The target is a bacterial response regulator, possibly just one domain of it.

Target sequence: MLNVLIITKTPRATGDVKQALRNVNINSFMSHPEDFEKIWLTQFHLVYIEPPMDEFEYEQCIKKVRGSNWQIPILLHHKPEKTIHNSCILPQSTKPKELALLMRSIARPKTITPKIRIKYKDLVLDIDKRTVKRGEKTLELRNKEFCMLELLMEKKGRTVTKRELTEILWDSQTTLLSNTLESHMSKLRKKIDREFKRKLIHTVPFVGYRLE

Starting minibinder sequence: SDYLQDEIRYSVQQVRQFIKWVAEQGSSPENIRALRRILRILERMARSGDLDEIERLLEEVERESEKLRPQSRDMILIVVRKLRRILREARAQQ

Folding the sequences together gives this model.
């Protein structure tokens, strides 16, 4: 079974598409472009950006998807200005059954699976099982600590700003309190680095954090 | 209205299928139990004809989603945001 995210402004018009996707064992989730914020894409096999959508909004959706996940296939309704990694352009006048078969073809290869494992030096993170090891030591992280670590590892040594961490990990209604983020990061740092000579989590003063 | 009720029923099926999928991926029993509580709330919502009750149940789903792993929470939030938008449209038609 495949999980597909459809970014659409016209979900009422998708009844035939929903049925066609169900017939090929695709679980489709629909989001308005304005509601598509701070979404972890690791549970989806494909993203489809459906018309109508103006060019600015279209490019912003593509940027959001690639900023969240570099590898997830994106199905697009017209060619973007820049070439997009792992993308496919939907032929004009594609019927619902043709769309469903195309989605299975793009999303499917050998993968209903893979559990995503991220490795950096002696740190190993299993996203599906939500387990973390450093060397031989299994670490017990709280949900926010795990998500902070996952984001830092995904960025591979780039600085992640305090704003990025807050916006991605906390909902839009969370008051941005610097001591809340710093408290979670302090607990994460103690669990990751305390018993090791090589410190992996580094503070970039006034900016944020990175894994190095 | 009929569209809102159809979309709630569709969301029940979506979440049921998602629970099966995350169980196959080896999700923790705690995460699965939280998803099943959410499924039961959606099933109650599907039987309701009262827009105020549907809104309260959506708030309850959102509160329960805070107990989920972030990736599961984000899948549920997509459902909540979709249904909330449809609910606003239904209220505007009254």

All structures and outcomes described here were predicted by computation, and none was measured in an experiment.

## Mutant 1

Tyr10Asn + Arg85Lys ranked far lower than the starting design. In the binder's first helix, Tyr10 had rested against target Lys18 and hydrogen-bonded to Ser28. In its fourth helix, Arg85 had lain against target His32 and formed salt bridges with Glu34 and Asp35. The mutant could not be placed reliably on the target, so the harm could not be traced to either edit.

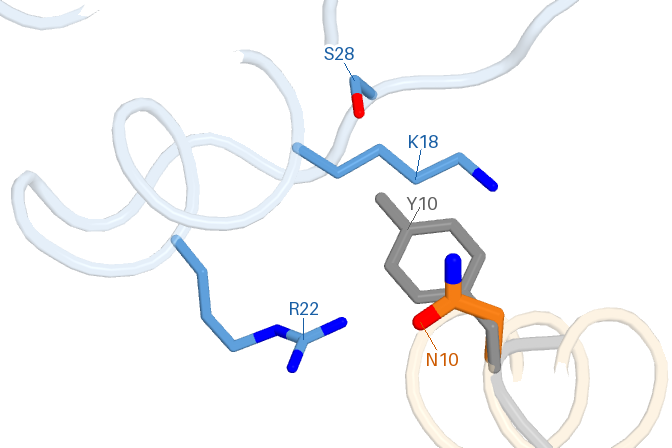
Tyr10Asn laid onto the earlier pose near target Lys18, Arg22 and Ser28, with the old side chain gray, the new one orange and target residues blue. These views use one predicted model apiece and draw its polar contacts as dashes; the text follows the consensus of the predictions, so the two can differ.

## Mutant 2

Trp21Tyr + Ile78Met also ranked far worse than the start. Binder Trp21, in the first helix, had covered target Met1, Gln43 and His45, while Ile78, in the fourth, had nestled against target Ile39 and Phe44. No dependable complex emerged. A smaller ring or a more flexible, unbranched chain might have loosened this packing.

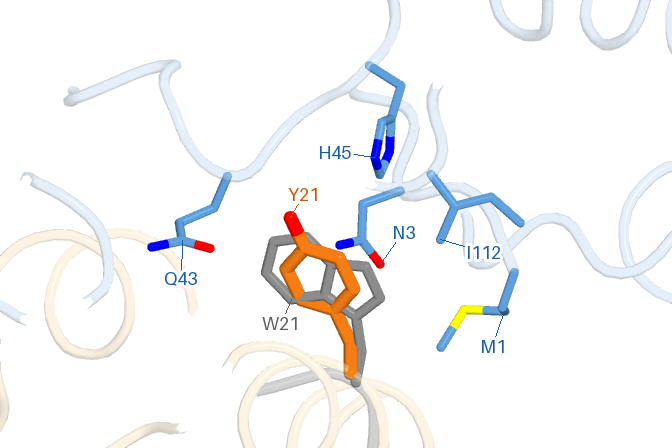
Trp21Tyr overlaid on the earlier pose, beside target Met1, Gln43 and His45.

## Mutant 3

With Gln14Glu + Arg85His, the design ranked far lower, and its position on the target became uncertain. Binder Gln14 had hydrogen-bonded to target Asn27 and the Ser28 backbone while touching Phe29. Glutamate lacks glutamine's side-chain hydrogen-bond donor, and histidine is shorter than arginine and mostly uncharged, so either edit could have disrupted polar contacts.

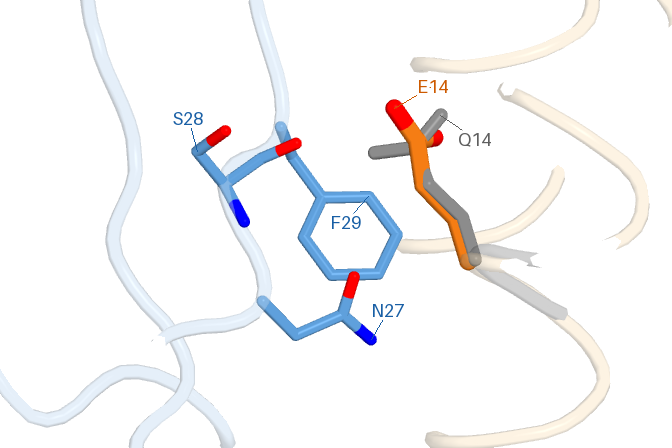
Gln14Glu superimposed on the earlier pose, with target Asn27, Ser28 and Phe29.

## Mutant 4

Gln14Ile + Arg69Tyr ranked far worse than the starting design, again without a trustworthy pose. Arg69, in a binder loop, had only grazed target Asp128 and Lys129. That made Gln14 the likelier source of trouble, since isoleucine's side chain cannot hydrogen-bond to the target strand it faced.

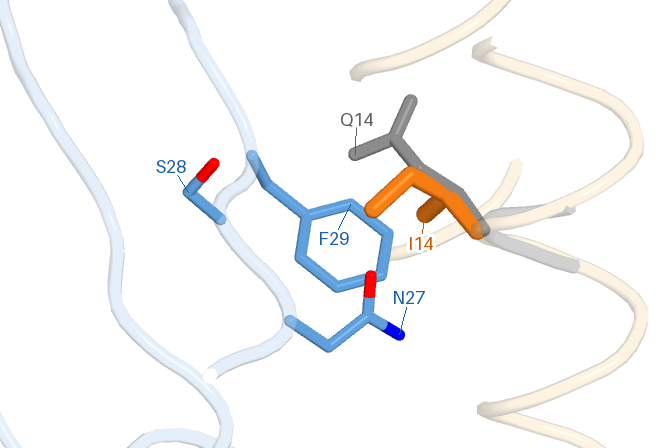
Gln14Ile laid onto the earlier pose, next to target Asn27, Ser28 and Phe29.

## Mutant 5

Tyr3Phe + Trp21Tyr ranked higher and became the running best. Binder Phe3 gave up tyrosine's hydrogen bond to the target Arg12 backbone but packed against both Pro11 and Arg12, whose hydrocarbon portions can suit a nonpolar ring. Binder Tyr21 retained only Met1 of tryptophan's target partners. Tyr21 was thus tolerable here, which cast suspicion on Ile78Met in mutant 2.

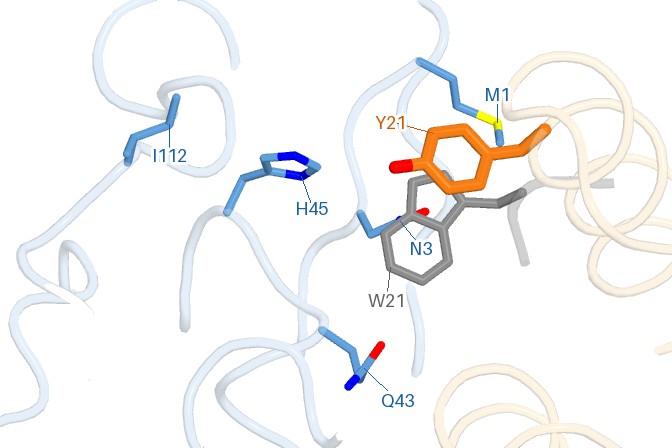
Trp21Tyr among target Met1, Asn3, Gln43 and His45.

## Mutant 6

Met75Phe + Ile78Val ranked far below the running best. Binder Met75 had fitted among target Asn3, Phe29, Gln43 and Phe44, and Ile78 now bordered target Phe29, Trp40 and Phe44. The mutant had no reliable placement. A rigid ring may have crowded this largely hydrophobic patch, or the shorter valine may have left a gap.

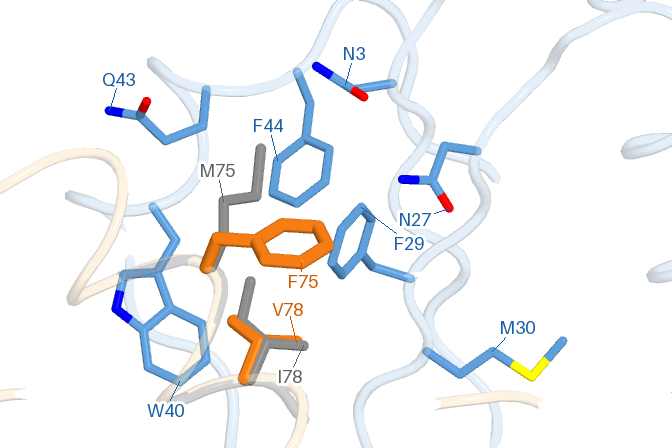
Met75Phe + Ile78Val overlaid on the earlier pose, facing target Phe29, Trp40, Gln43 and Phe44.

## Mutant 7

The pair Tyr21Lys + Arg85Ala ranked far worse than the running best and yielded no convincing complex. It removed the binder's ring beside target Met1 along with the positive charge that met target Glu34 and Asp35. Either loss could have mattered, though Arg85 was becoming a recurring suspect.

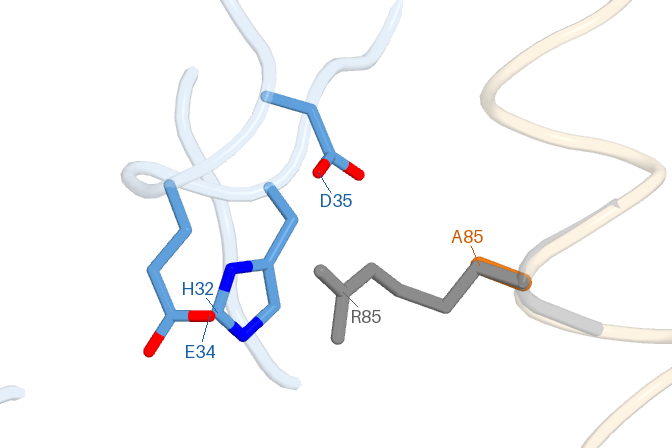
Arg85Ala superimposed on the earlier pose, near target His32, Glu34 and Asp35.

## Mutant 8

Gln17Ser + Lys82Tyr ranked far higher, and both edits were carried forward. The old binder side chains had made only glancing contact. Now Ser17 sat against target Met1 and Asn27, and Tyr82 against target Pro11 and Met30. Binder Gln71 and Asp74 also gained hydrogen bonds to target Gln43 and Trp40, respectively. An aromatic ring plausibly suited proline and methionine better than a charged lysine, although the small serine may have contributed by allowing a closer fit.

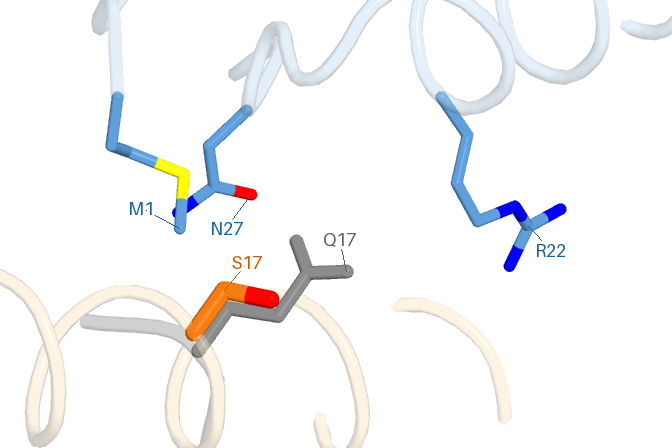
Gln17Ser alongside target Met1, Arg22 and Asn27.

## Mutant 9

Phe18Asp + Arg73Lys ranked far lower than the new running best. Both binder positions had only brushed the target, Phe18 at Asn3 and Asn27, and Arg73 around Arg142. Yet binder Gln14 and Ser17 lost contacts with target Asn27, and Tyr21 left target His45. Trading a hydrophobic ring for a charge may have unsettled the first helix, but the direct contacts explained little.

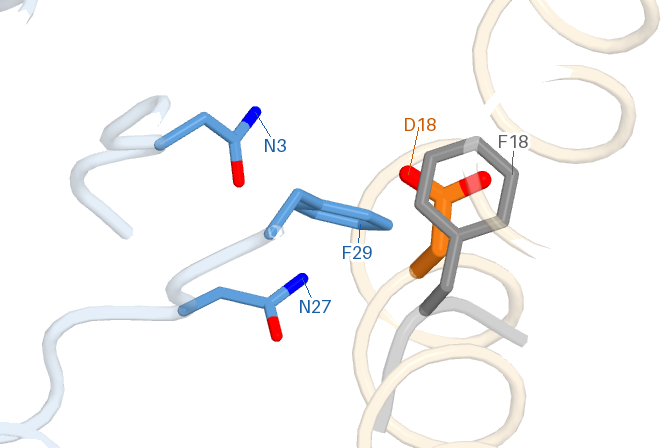
Phe18Asp near target Asn3, Asn27 and Phe29.

## Mutant 10

For Met75Arg + Arg81Gln, the design ranked worse than the running best. Binder Arg75 stayed against target Phe29 and Phe44 and added hydrogen bonds to Asn3 and Gln43. Binder Gln81 still touched target Trp40 but lost arginine's salt bridge to Glu37 and hydrogen bond to the Asp35 backbone. The new bonds may not have repaid the cost of placing a charge in a hydrophobic patch, or the losses at position 81.

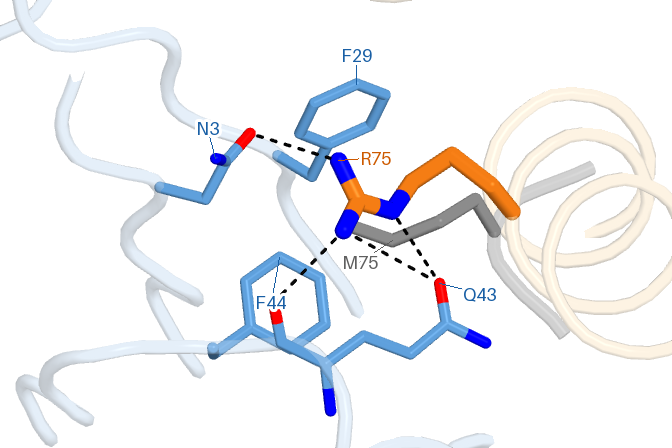
Met75Arg amid target Asn3, Phe29, Gln43 and Phe44.

## Mutant 11

Gln71Gly + Arg81Leu ranked about level with the running best and was not kept. Binder Gly71 lost the hydrogen bond to target Gln43 and most of its contact there. Binder Leu81 gave up arginine's polar bonds but still lay against target Asp35 and Trp40. Those bonds therefore seemed dispensable, at least while packing at position 81 remained.

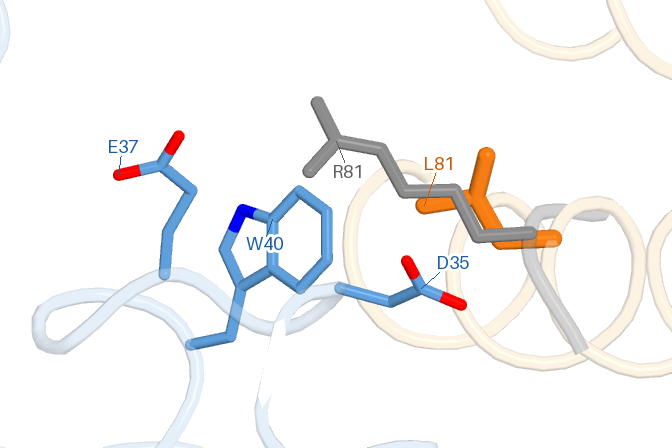
Arg81Leu beside target Asp35, Glu37 and Trp40.

## Mutant 12

Glu7Asp + Arg85Ile ranked far worse than the running best. Binder Asp7, though shorter than glutamate, preserved the salt bridge to target Lys18. Binder Ile85 lost target His32, Glu34 and Asp35 and merely skimmed Pro11. New contacts elsewhere, including a hydrogen bond from binder Tyr82 to target Lys18, apparently could not make up for leaving that acidic loop without its partner.

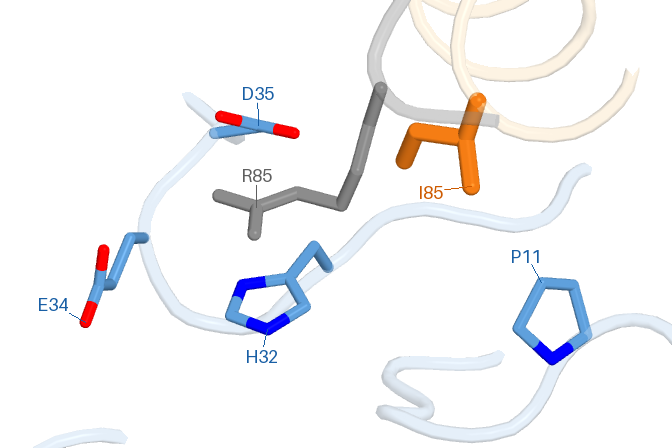
Arg85Ile with target Pro11, His32, Glu34 and Asp35.

## Mutant 13

The mutant carrying Tyr10Phe + Arg85Glu ranked far lower, and the binder shifted on the target. Binder Phe10 kept its packing against target Lys18 but lost Arg22, Met30 and the hydrogen bonds to Ser28. Binder Glu85 brought a negative charge close to target Asp35, probably turning attraction into repulsion.

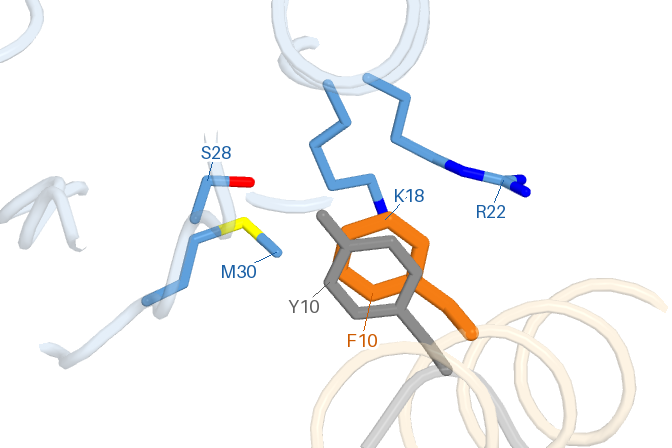
Tyr10Phe near target Lys18, Arg22, Ser28 and Met30.

## Mutant 14

Glu7Asp + Arg81Tyr ranked below the running best. Binder Asp7 again paired with target Lys18, and Tyr81 lay against target Asp35 and Trp40 without arginine's polar bonds. Leucine had done much the same in mutant 11 with no net penalty, so the cost may have come from the bulkier ring or the shorter acid. The milder drop than in mutant 12, which shared Glu7Asp, again pointed to the value of Arg85.

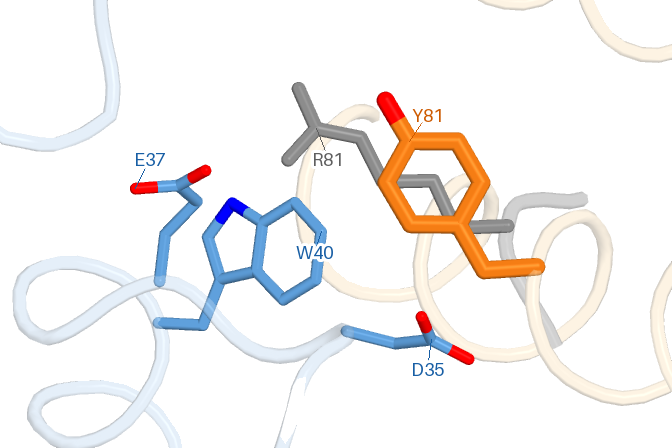
Arg81Tyr against target Asp35, Glu37 and Trp40.

## Mutant 15

Gln14Tyr + Arg73Leu ranked far worse than the running best. Binder Tyr14 touched target Met1, Asn27 and Phe29, but the hydrogen bonds to Asn27 and Ser28 disappeared, and binder Ser17 and Tyr21 lost contacts too. Leu73 shed only faint ones. As with glutamate and isoleucine, the likely problem was losing glutamine's fit to the target strand.

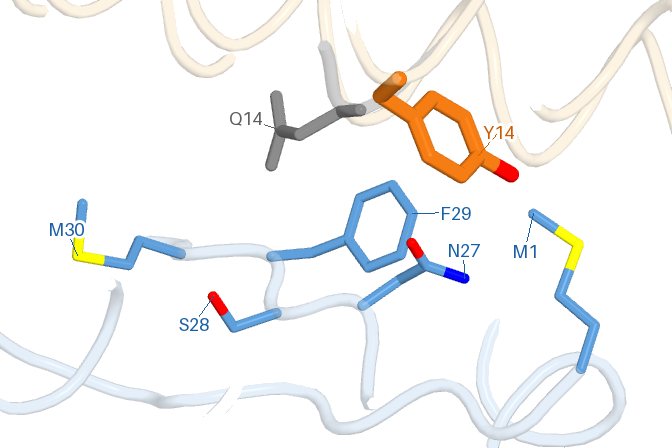
Gln14Tyr beside target Met1, Asn27, Ser28 and Phe29.

## Mutant 16

Tyr10Phe + Gln71Phe ranked roughly the same as the running best, which stayed in place. Binder Phe10 again touched only target Lys18. Binder Phe71 lost the hydrogen bond to target Gln43 but spread over Thr42, Gln43 and Asp128, forming a backbone hydrogen bond with the last. Unless those gains hid a loss, the Tyr10 hydroxyl was expendable, making Arg85Glu the likelier culprit in mutant 13.

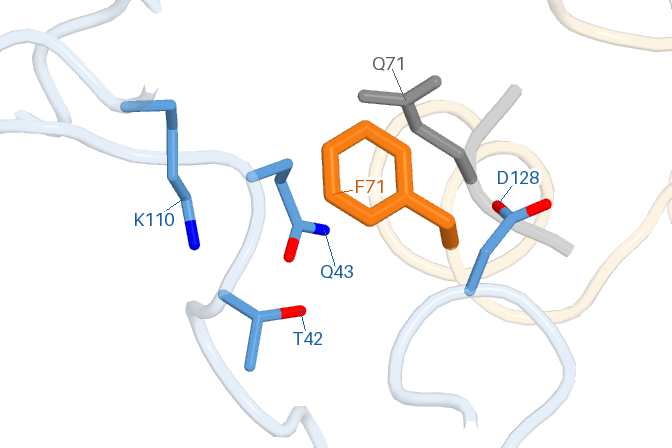
Gln71Phe near target Thr42, Gln43, Lys110 and Asp128.

## Mutant 17

Tyr10Asp + Ser17Asn ranked better and took over as the running best. Binder Asp10 exchanged tyrosine's packing and its hydrogen bonds to target Ser28 for salt bridges with target Lys18 and Arg22. Binder Asn17 kept serine's partners, target Met1 and Asn27, while several hydrogen bonds elsewhere changed or vanished. Matching the basic target helix with an acid was the most plausible benefit, though neither edit was tried alone.

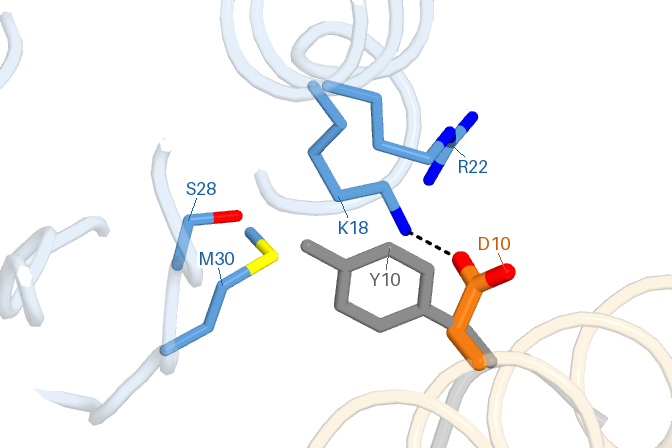
Tyr10Asp facing target Lys18, Arg22, Ser28 and Met30.

## Mutant 18

Asn17Lys + Gln71Asn ranked about even with the running best and was not adopted. Binder Lys17 still lay against target Met1 and Asn27. Binder Asn71 remained beside target Gln43 and added a hydrogen bond to Thr42. Both positions appeared to accept varied side chains.

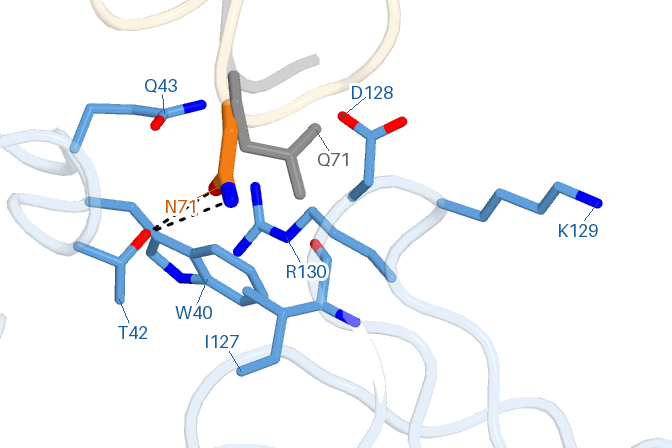
Gln71Asn among target Trp40, Thr42, Gln43 and Asp128.

## The final design

Mutant 17 was the best overall. Relative to the start it carried Tyr3Phe + Tyr10Asp + Gln17Asn + Trp21Tyr + Lys82Tyr, and it ranked far higher, with a confidently predicted interface.

Final sequence: SDFLQDEIRDSVQQVRNFIKYVAEQGSSPENIRALRRILRILERMARSGDLDEIERLLEEVERESEKLRPQSRDMILIVVRYLRRILREARAQQ

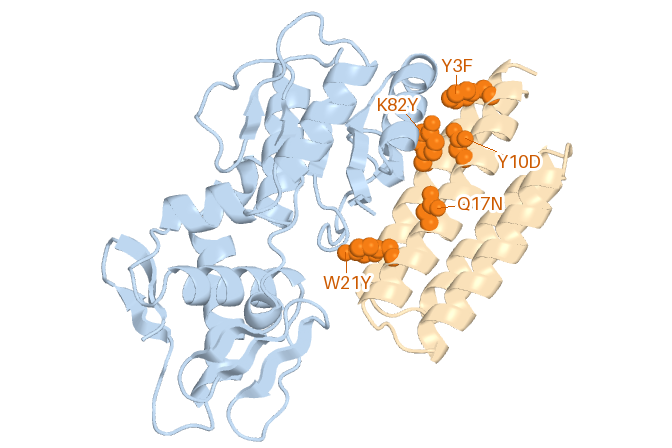
The whole final complex, with the target pale blue, the binder pale orange and side chains that differ from the start as orange spheres.

## What this target wants

The predictions favored a binder whose first and fourth helices matched the target's charged patches and covered its hydrophobic ones. Because edits came in pairs, preferences at single positions remain inferences.

On the first helix, they favored acids at binder positions 7 and 10, facing target Lys18 and, for position 10, Arg22. They also favored keeping Gln14 against target Asn27, Ser28 and Phe29. Aromatic rings suited binder position 3, beside target Pro11 and Arg12, and position 21, beside target His45.

On the fourth helix, the best models kept the nonpolar binder residues Met75, Ile78 and Val79 over the surface formed by target Phe29, Phe36, Ile39 and Phe44, with binder Asp74 hydrogen-bonded to the target Trp40 backbone. They placed binder Tyr82 against target Pro11 and Met30, and Arg85 against target Glu34 and Asp35. Binder positions 17 and 71 were permissive, and position 81 accepted leucine as well as arginine.

The predictions argued most consistently against replacing binder Arg85, even with lysine, or Gln14. They also discouraged reshaping Met75 or Ile78 and putting a charge in place of Phe18 or Tyr21.